# Side-chain changes in a minibinder against a (2Fe-2S)-binding protein

The surface that the binder covered on its target, a (2Fe-2S)-binding protein from Pseudomonadota, ran from an arginine-rich patch, across loops carrying cysteine and glycine, to a largely nonpolar face formed by helices. The binder was a helical protein of 91 residues.

Target sequence: MDGETTCTINGEQRRFSAEEGTSLLLVLREQLGLRSARLGCGEESCGACTVLVDGEPVFSCTLPAEDIEGKTVTTAESLAGPEGDHPLLTAFLEHQAGQCGYCLPGILMRARAYLDSDAPVSREGIAAALDPSLCRCGAHQRMLNAVLDAAEQMGRA

Starting binder: PEYFKRVYERILNGESLEDVFEFFTEEVIREEGLEGLSEEEQKKVILKRMDRFLDYAEERALRDGIDIYEIQRAFYSHFGQEEILNFRLRQ

Modelled complex:
């Protein structure tokens, strides 16, 4: 075996090699230059490292990078593009949905997963989806409002 | 860069994170020769170096029993959330 992992990241096929047990977070940040996710607590409690794997939120800080072989990874960088920003990003900026901004990429990934699902959009549903990664700076209400606004822009609400 | 060590040593010595951030900013401006640039241009370089400094500190804080989350939050709080999101998402 050549030790190479192949996956799709933000819509592009990528390949990387890493020592067995190397975290997905480390590969994303150091090898692939995708640096929106950060370690934070390192213990699956703050959510700063959250990305999507096959559309589901995961803590990238504890996931072995080899486990994403053949899967699709989405990071917060995907919300910003030359052809326009995703409604979530626009709404979070418009609603000032945060303070220091440290937690925001992970929270955006949880919100993206919720809005991409078939779940009916409700304030209660949004709160539940974001609960594992709520911001310590106390911007919770503005974040809920921003996700609702993005849902309306996307025709989901 | 060698000044990352000096910045981290101030954290180890218990200096306030606000004072440490001020020192960090001064070191970036001096070490990168940014005195002649606009404040906006300086901020972009400071953000980029902050990201790298936090990588440097992250590895060591775990070993030293320092809460890297507090360092990260304190440093990011010196910027607006739009600046932080643009930096982190449009690299």
């Amino acid at each position: 075996m050549d030790g190479e992992t192949t996956c799709t990241i933000n819509g592009e096929q990528r390949r990387f090699s890493a020592e067995e047990g190397t975290s997905l977070l480390l590969v994303l940040r150091e090898q692939l230059g995708l640096r929106s996710a950060r370690l934070g607590c390192g213990e699956e409690s703050c959510g700063a490292c959250t990305v999507l794997v096959d559309g589901e939120p995961v803590f990238s800080c504890t996931l072995p990078a080899e486990d994403i072989e053949g899967k699709t990874v989405t990071t917060a960088e995907s919300l910003a593009g030359p052809e326009g920003d995703h409604p979530l990003l626009t709404a979070f900026l418009e609603h000032q949905a945060g303070q220091c901004g440290y937690c925001l990429p992970g929270i955006l990934m949880r919100a993206r997963a919720y809005l991409d699902s078939d779940a009916p959009v409700s304030r209660e549903g949004i709160a539940a989806a974001l609960d594992p990664s709520l911001c310590r700076c106390g911007a919770h209400q503005r974040m809920l409002n921003a996700v609702l606004d993005a849902a309306e822009q996307m025709g989901r609400a | 860069p060698e000044y990352f060590k000096r910045v981290y040593e101030r954290i180890l010595n218990g200096e306030s994170l606000e004072d440490v951030f001020e020192f960090f900013t001064e070191e970036v401006i001096r070490e990168e020769g940014l005195e002649g640039l606009s404040e906006e241009e300086q901020k972009k370089v400071i953000l980029k170096r902050m990201d790298r400094f936090l990588d440097y500190a992250e590895e060591r804080a775990l070993r030293d029993g320092i809460d890297i989350y507090e360092i990260q939050r304190a440093f990011y709080s010196h910027f607006g959330q739009e600046e932080i999101l643009n930096f982190r998402l449009r690299q």

At the outset, the binder's third helix faced target R29, R35 and R38. Its fourth lay over target C100 and Y102, and its fifth ran along target L89, L93 and L104. Each design was made from the current lead, initially the starting binder, and compared with it. All structures and shifts in binding were computed, and none was checked by experiment.

## I84F and R90Q

The variant carrying I84F and R90Q was predicted to lose much of its affinity. Binder I84 had rested on target G101, while R90 lay against target A80 and formed a salt bridge with D85. The new design could not be placed reliably on the target. Either the bulkier ring or the missing charge might have been responsible.

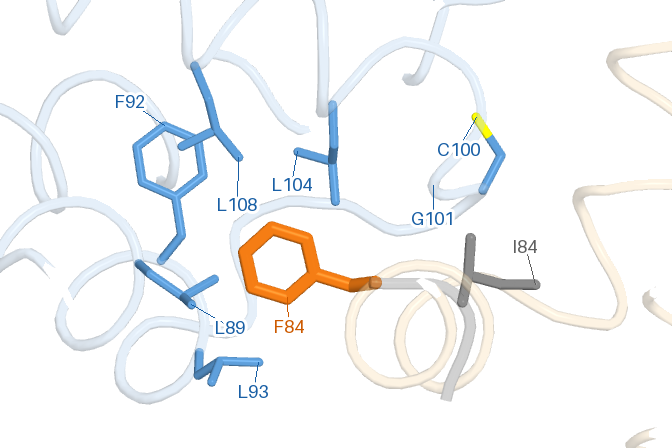
I84F near target C100, G101 and L104, with the old side chain in gray, the new one in orange and target residues in blue. In every panel, a dashed line is a polar contact in that particular model; the text counts only contacts that most of the models share.

## R52H and L85F

With R52H and L85F, modelled binding appeared diminished. Histidine replaced a like-charge approach to target R35 with a hydrogen bond. Binder F85 kept the leucine's contacts with target L93 and L104 and added L89 and F92. However, binder Y76, Q81 and E82 lost packing against target Y102, Q96 and L93, respectively, so the local gains may have disturbed the wider fit.

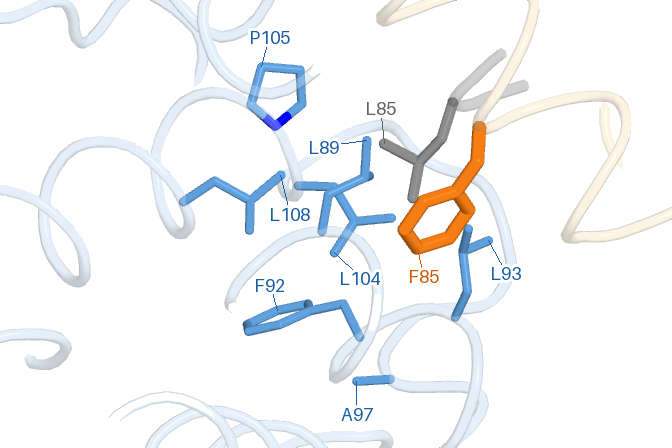
L85F among target L89, F92, L93 and L104.

## L85A

L85A made predicted binding much weaker, and no dependable pose emerged. The leucine, in the binder's fifth helix, had sat against target L93 and L104. Alanine's methyl group was probably too short to cover that nonpolar surface.

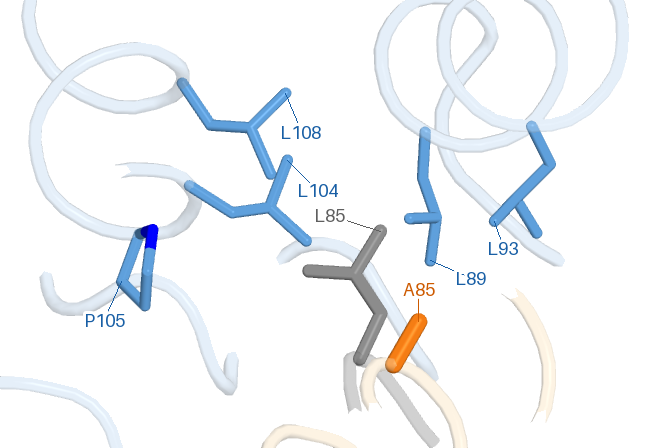
L85A beside target L93 and L104.

## R88I

The R88I variant lost affinity in the prediction. Binder R88 had hydrogen-bonded to the backbone of target S36, G101 and Y102 while lying along R38 and P105. Isoleucine touched S36 and P105, but its side chain could donate no hydrogen bonds, which likely explained the loss. Target R38 also exchanged its salt bridge with binder D55 for a hydrogen bond with Y76.

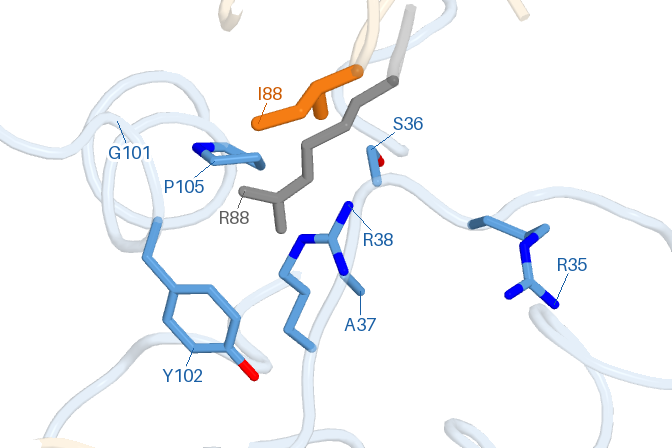
R88I with target S36, R38, G101, Y102 and P105.

## Q81R

In the presence of Q81R, computed binding appeared greatly diminished. The binder's glutamine had nestled against target Q96, G98 and L104, with a hydrogen bond to the G98 backbone. The arginine variant had no trustworthy placement, perhaps because a long, charged side chain suited this partly nonpolar niche poorly.

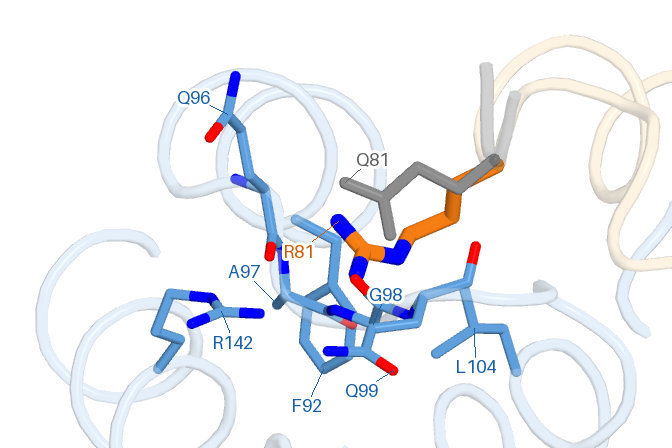
Q81R, laid onto the earlier design's pose, near target Q96, G98, L104 and R142.

## R90L

R90L was predicted to make binding far weaker, leaving the binder's position uncertain. Leucine might have matched the arginine's packing on target A80, but it could not pair with D85. As the only change here, it suggested that this salt bridge near the binder's C-terminus mattered.

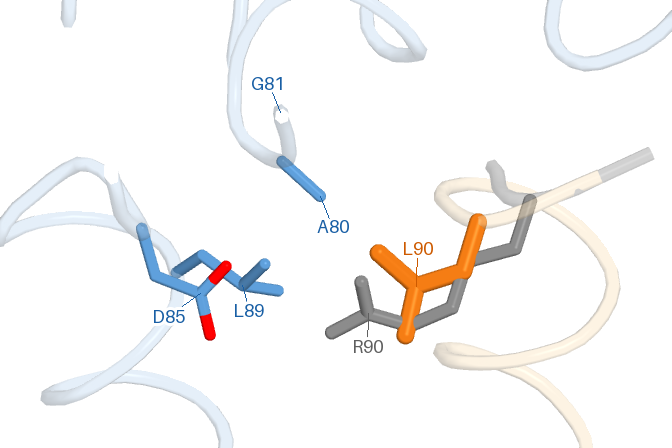
R90L next to target A80 and D85.

## D51H and Q72E

The design with D51H and Q72E suffered a large predicted loss of affinity and yielded no reliable complex. Binder D51 had formed salt bridges with target R29, R35 and R38, and Q72 had packed against and hydrogen-bonded to target Y102. Removing an acid from the arginine patch was a plausible cause, although the new charge at position 72 could also have contributed.

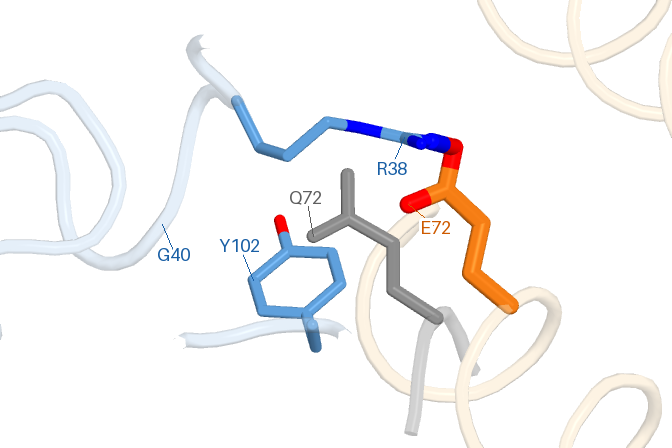
Q72E near target R38, G40 and Y102.

## S77R and R90A

With S77R and R90A, predicted binding appeared sharply reduced, again without a credible pose. Binder S77 had made no consistent contact with the target, and alanine at position 90 could not keep the salt bridge to target D85. The result echoed R90L, though the added arginine's effect could not be separated.

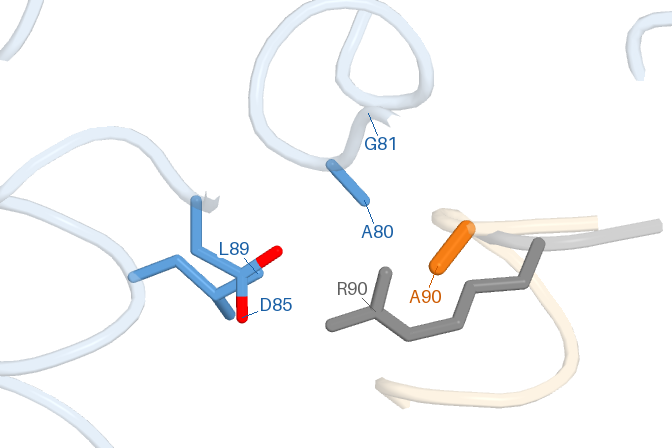
R90A, laid onto the earlier design's pose, beside target A80 and D85.

## R88N and L89M

Together, R88N and L89M made modelled binding weaker. Asparagine kept only the contact with target P105, apparently too short to reach the backbone groups that arginine had bonded. Binder M89 retained the leucine's packing on target A76 and L89 and extended to P105 and L108. Any benefit from that reach did not rescue the pair.

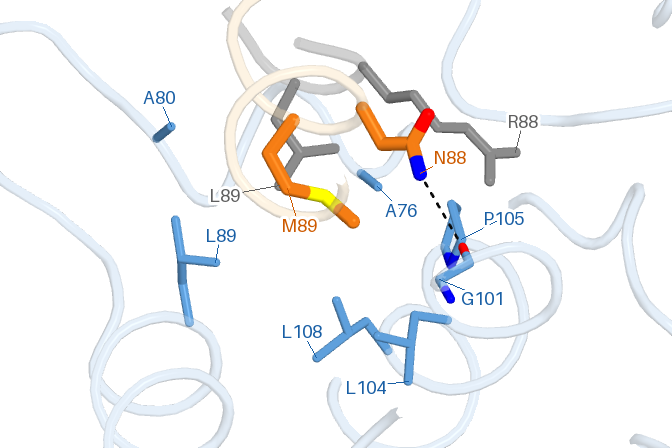
R88N and L89M with target A76, L89, P105 and L108.

## Y76L

The Y76L variant was expected to lose a great deal of affinity. The tyrosine, in the binder's fourth helix, had covered target C100 and Y102, whereas leucine reached only C100. More distant contacts went too: binder D51 with target R29, E58 with L39, and R88 with the S36 backbone. The broad ring seemed to help seat the whole binder.

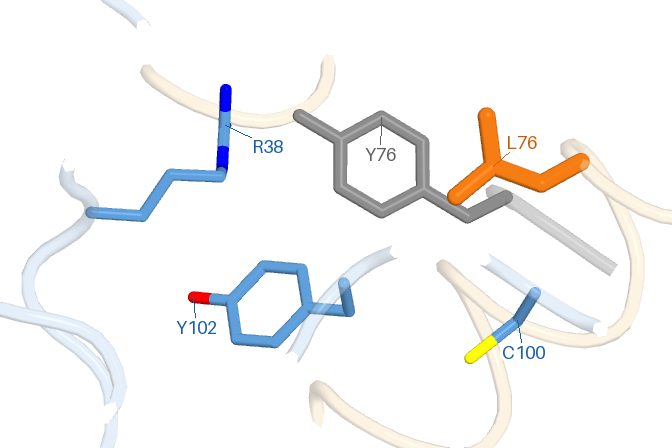
Y76L against target R38, C100 and Y102.

## Q81M

In the presence of Q81M, predicted binding appeared enhanced, and this design became the current lead. Methionine gave up the glutamine's hydrogen bond to target G98 but still packed on Q96, G98 and L104, and it added L93 and A97. Binder E58 also settled against target R38. Given the arginine result, this niche seemed to prefer a flexible, uncharged side chain with more nonpolar surface.

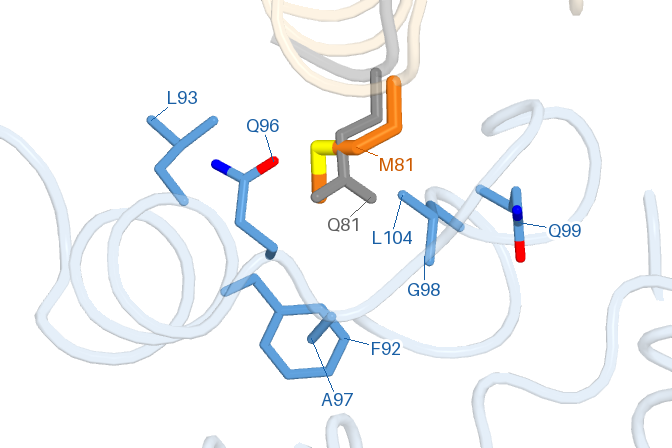
Q81M among target L93, Q96, A97, G98 and L104.

## R88M

R88M, added to the Q81M lead, made computed binding much weaker. Methionine lay along target S36, R38 and P105 and removed a like-charge approach to R38, but the hydrogen bonds to the target backbone vanished. Binder D55 also shifted its salt bridge from target R38 to R35. As with isoleucine and asparagine, packing seemed no substitute for arginine's polar tip.

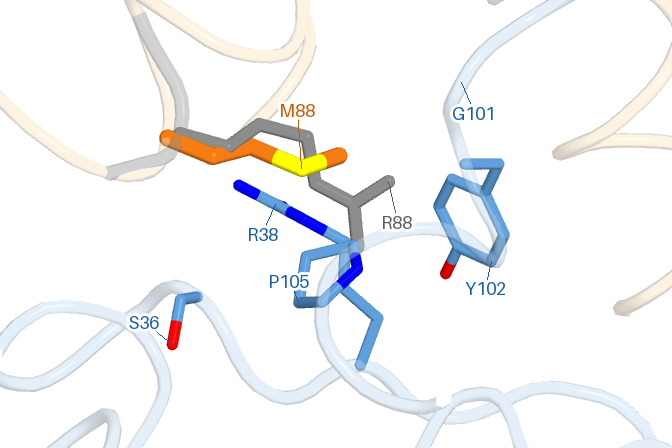
R88M with target S36, R38, G101, Y102 and P105.

## R73I and L89F

The R73I and L89F variant lost considerable affinity in the model. Binder position 73 moved from packing on target C100 to packing on R136, and binder E70 lost its salt bridge to that arginine. Binder F89 added target S36, P105 and L108 to the leucine's contacts, while E58 and L62 came away from target R38 and E43. Neither change could be singled out.

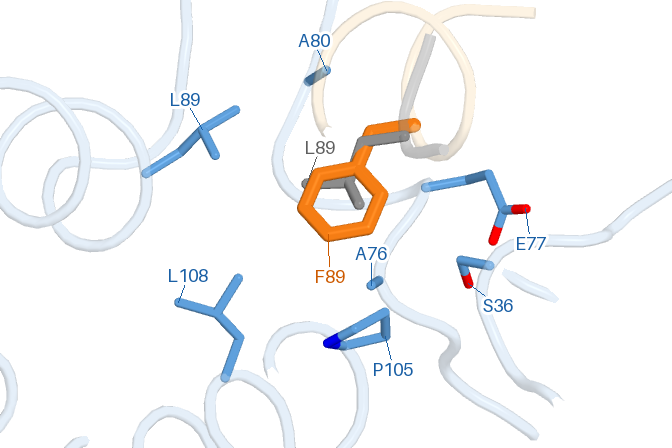
L89F near target S36, A76, L89, P105 and L108.

## L85F and L89F

With both L85F and L89F, modelled binding appeared strongly diminished. Each ring kept its leucine's contacts, with binder F85 also reaching target F92 and F89 reaching S36, P105 and L108. Yet binder E58 and L62 again left target R38 and E43. Extra bulk under the fifth helix may have tilted the binder at the third helix's expense.

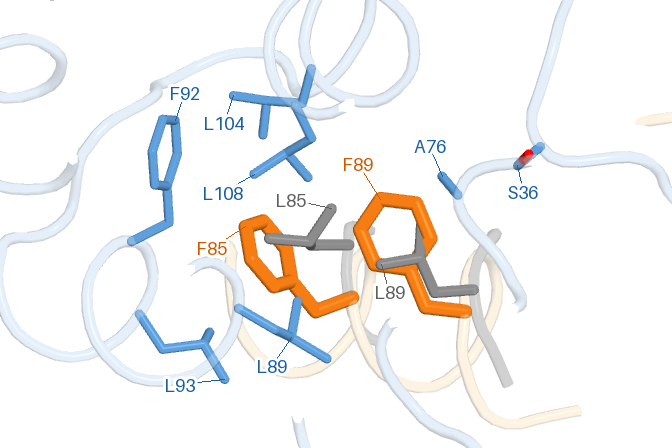
L85F and L89F against target A76, L89, F92, L93 and L104.

## E58R

E58R was predicted to make binding far weaker. The glutamate, in the binder's third helix, had lain against target R38 and L39 and formed a salt bridge with R38. Arginine found target G40 and a hydrogen bond to Y102, but it put a positive charge beside R38, and binder D51 lost its backbone hydrogen bond to that residue. Turning attraction into repulsion probably outweighed the new contacts.

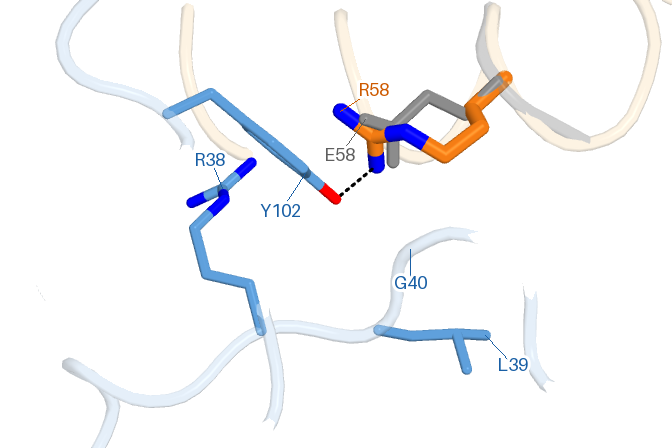
E58R, with the old binder laid onto the new pose, near target R38, L39, G40 and Y102.

## Q72H and I84M

The variant with Q72H and I84M gained predicted affinity and became the current lead, retaining Q81M. Histidine lost the glutamine's hydrogen bond to target Y102 but packed against both Y102 and R38, as a flat ring readily can. Binder M84 only grazed target C100, where isoleucine had rested on G101. Elsewhere, binder D51 and D55 gained salt bridges to target R35, while L85 left target L93. The changes were not tried separately, so neither could take the credit.

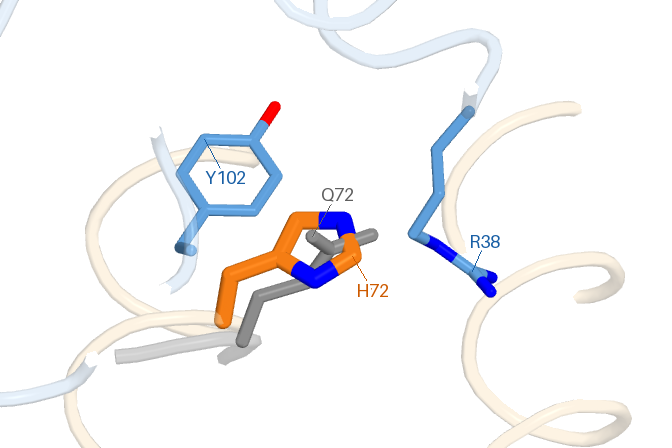
Q72H beside target R38 and Y102.

## L62F and R90N

In the presence of L62F and R90N, computed binding appeared greatly reduced. Binder position 62 moved from target E43 to G40 and C41. N90 hydrogen-bonded to target E77 and the G33 backbone, abandoning A80 and the D85 salt bridge. Binder M84 packed more fully, but D51 lost target R29, and E58 lost its packing on L39 and G40. The outcome fitted the other R90 replacements, although L62F may have shared in it.

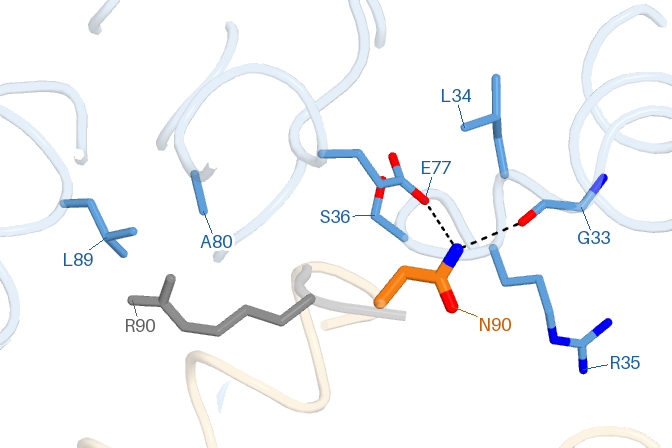
R90N near target G33, E77, A80 and L89.

## What the predictions favored on this target

The best design overall carried Q72H, Q81M and I84M. It was predicted to bind far better than the starting binder, and its interface was modelled with confidence.

Final binder: PEYFKRVYERILNGESLEDVFEFFTEEVIREEGLEGLSEEEQKKVILKRMDRFLDYAEERALRDGIDIYEIHRAFYSHFGMEEMLNFRLRQ

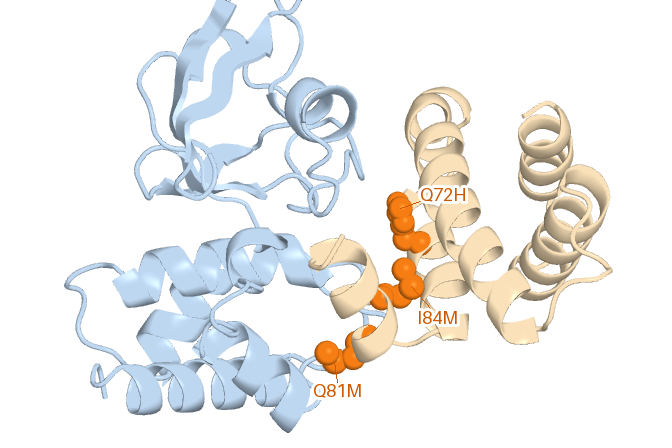
The final complex, with the target in pale blue, the binder in pale orange and side chains that differ from the start as orange spheres.

The predictions favored acidic side chains facing target R29, R35 and R38, supplied by binder D51, D55 and E58, with the clearest evidence at position 58. In the middle of the interface, they favored an aromatic residue at binder position 76, over target C100 and Y102. Histidine at 72 and methionine at 84 were supported only as a pair.

Along the fifth helix, the preference was for moderately sized nonpolar side chains: methionine at 81 against target L93, A97 and L104, and leucine at 85 and 89. The models also favored keeping binder R88, which bonded to the target's loop backbone, and R90, which paired with target D85. Every design that replaced either arginine fared worse.

The changes to avoid, on these predictions, were a positive charge at binder position 58 or 81 and a smaller side chain at 76 or 85. Phenylalanine at 85 or 89 also looked unpromising, though it was only tried in combinations. Those rings touched more of the target, but always in designs that lost contacts elsewhere.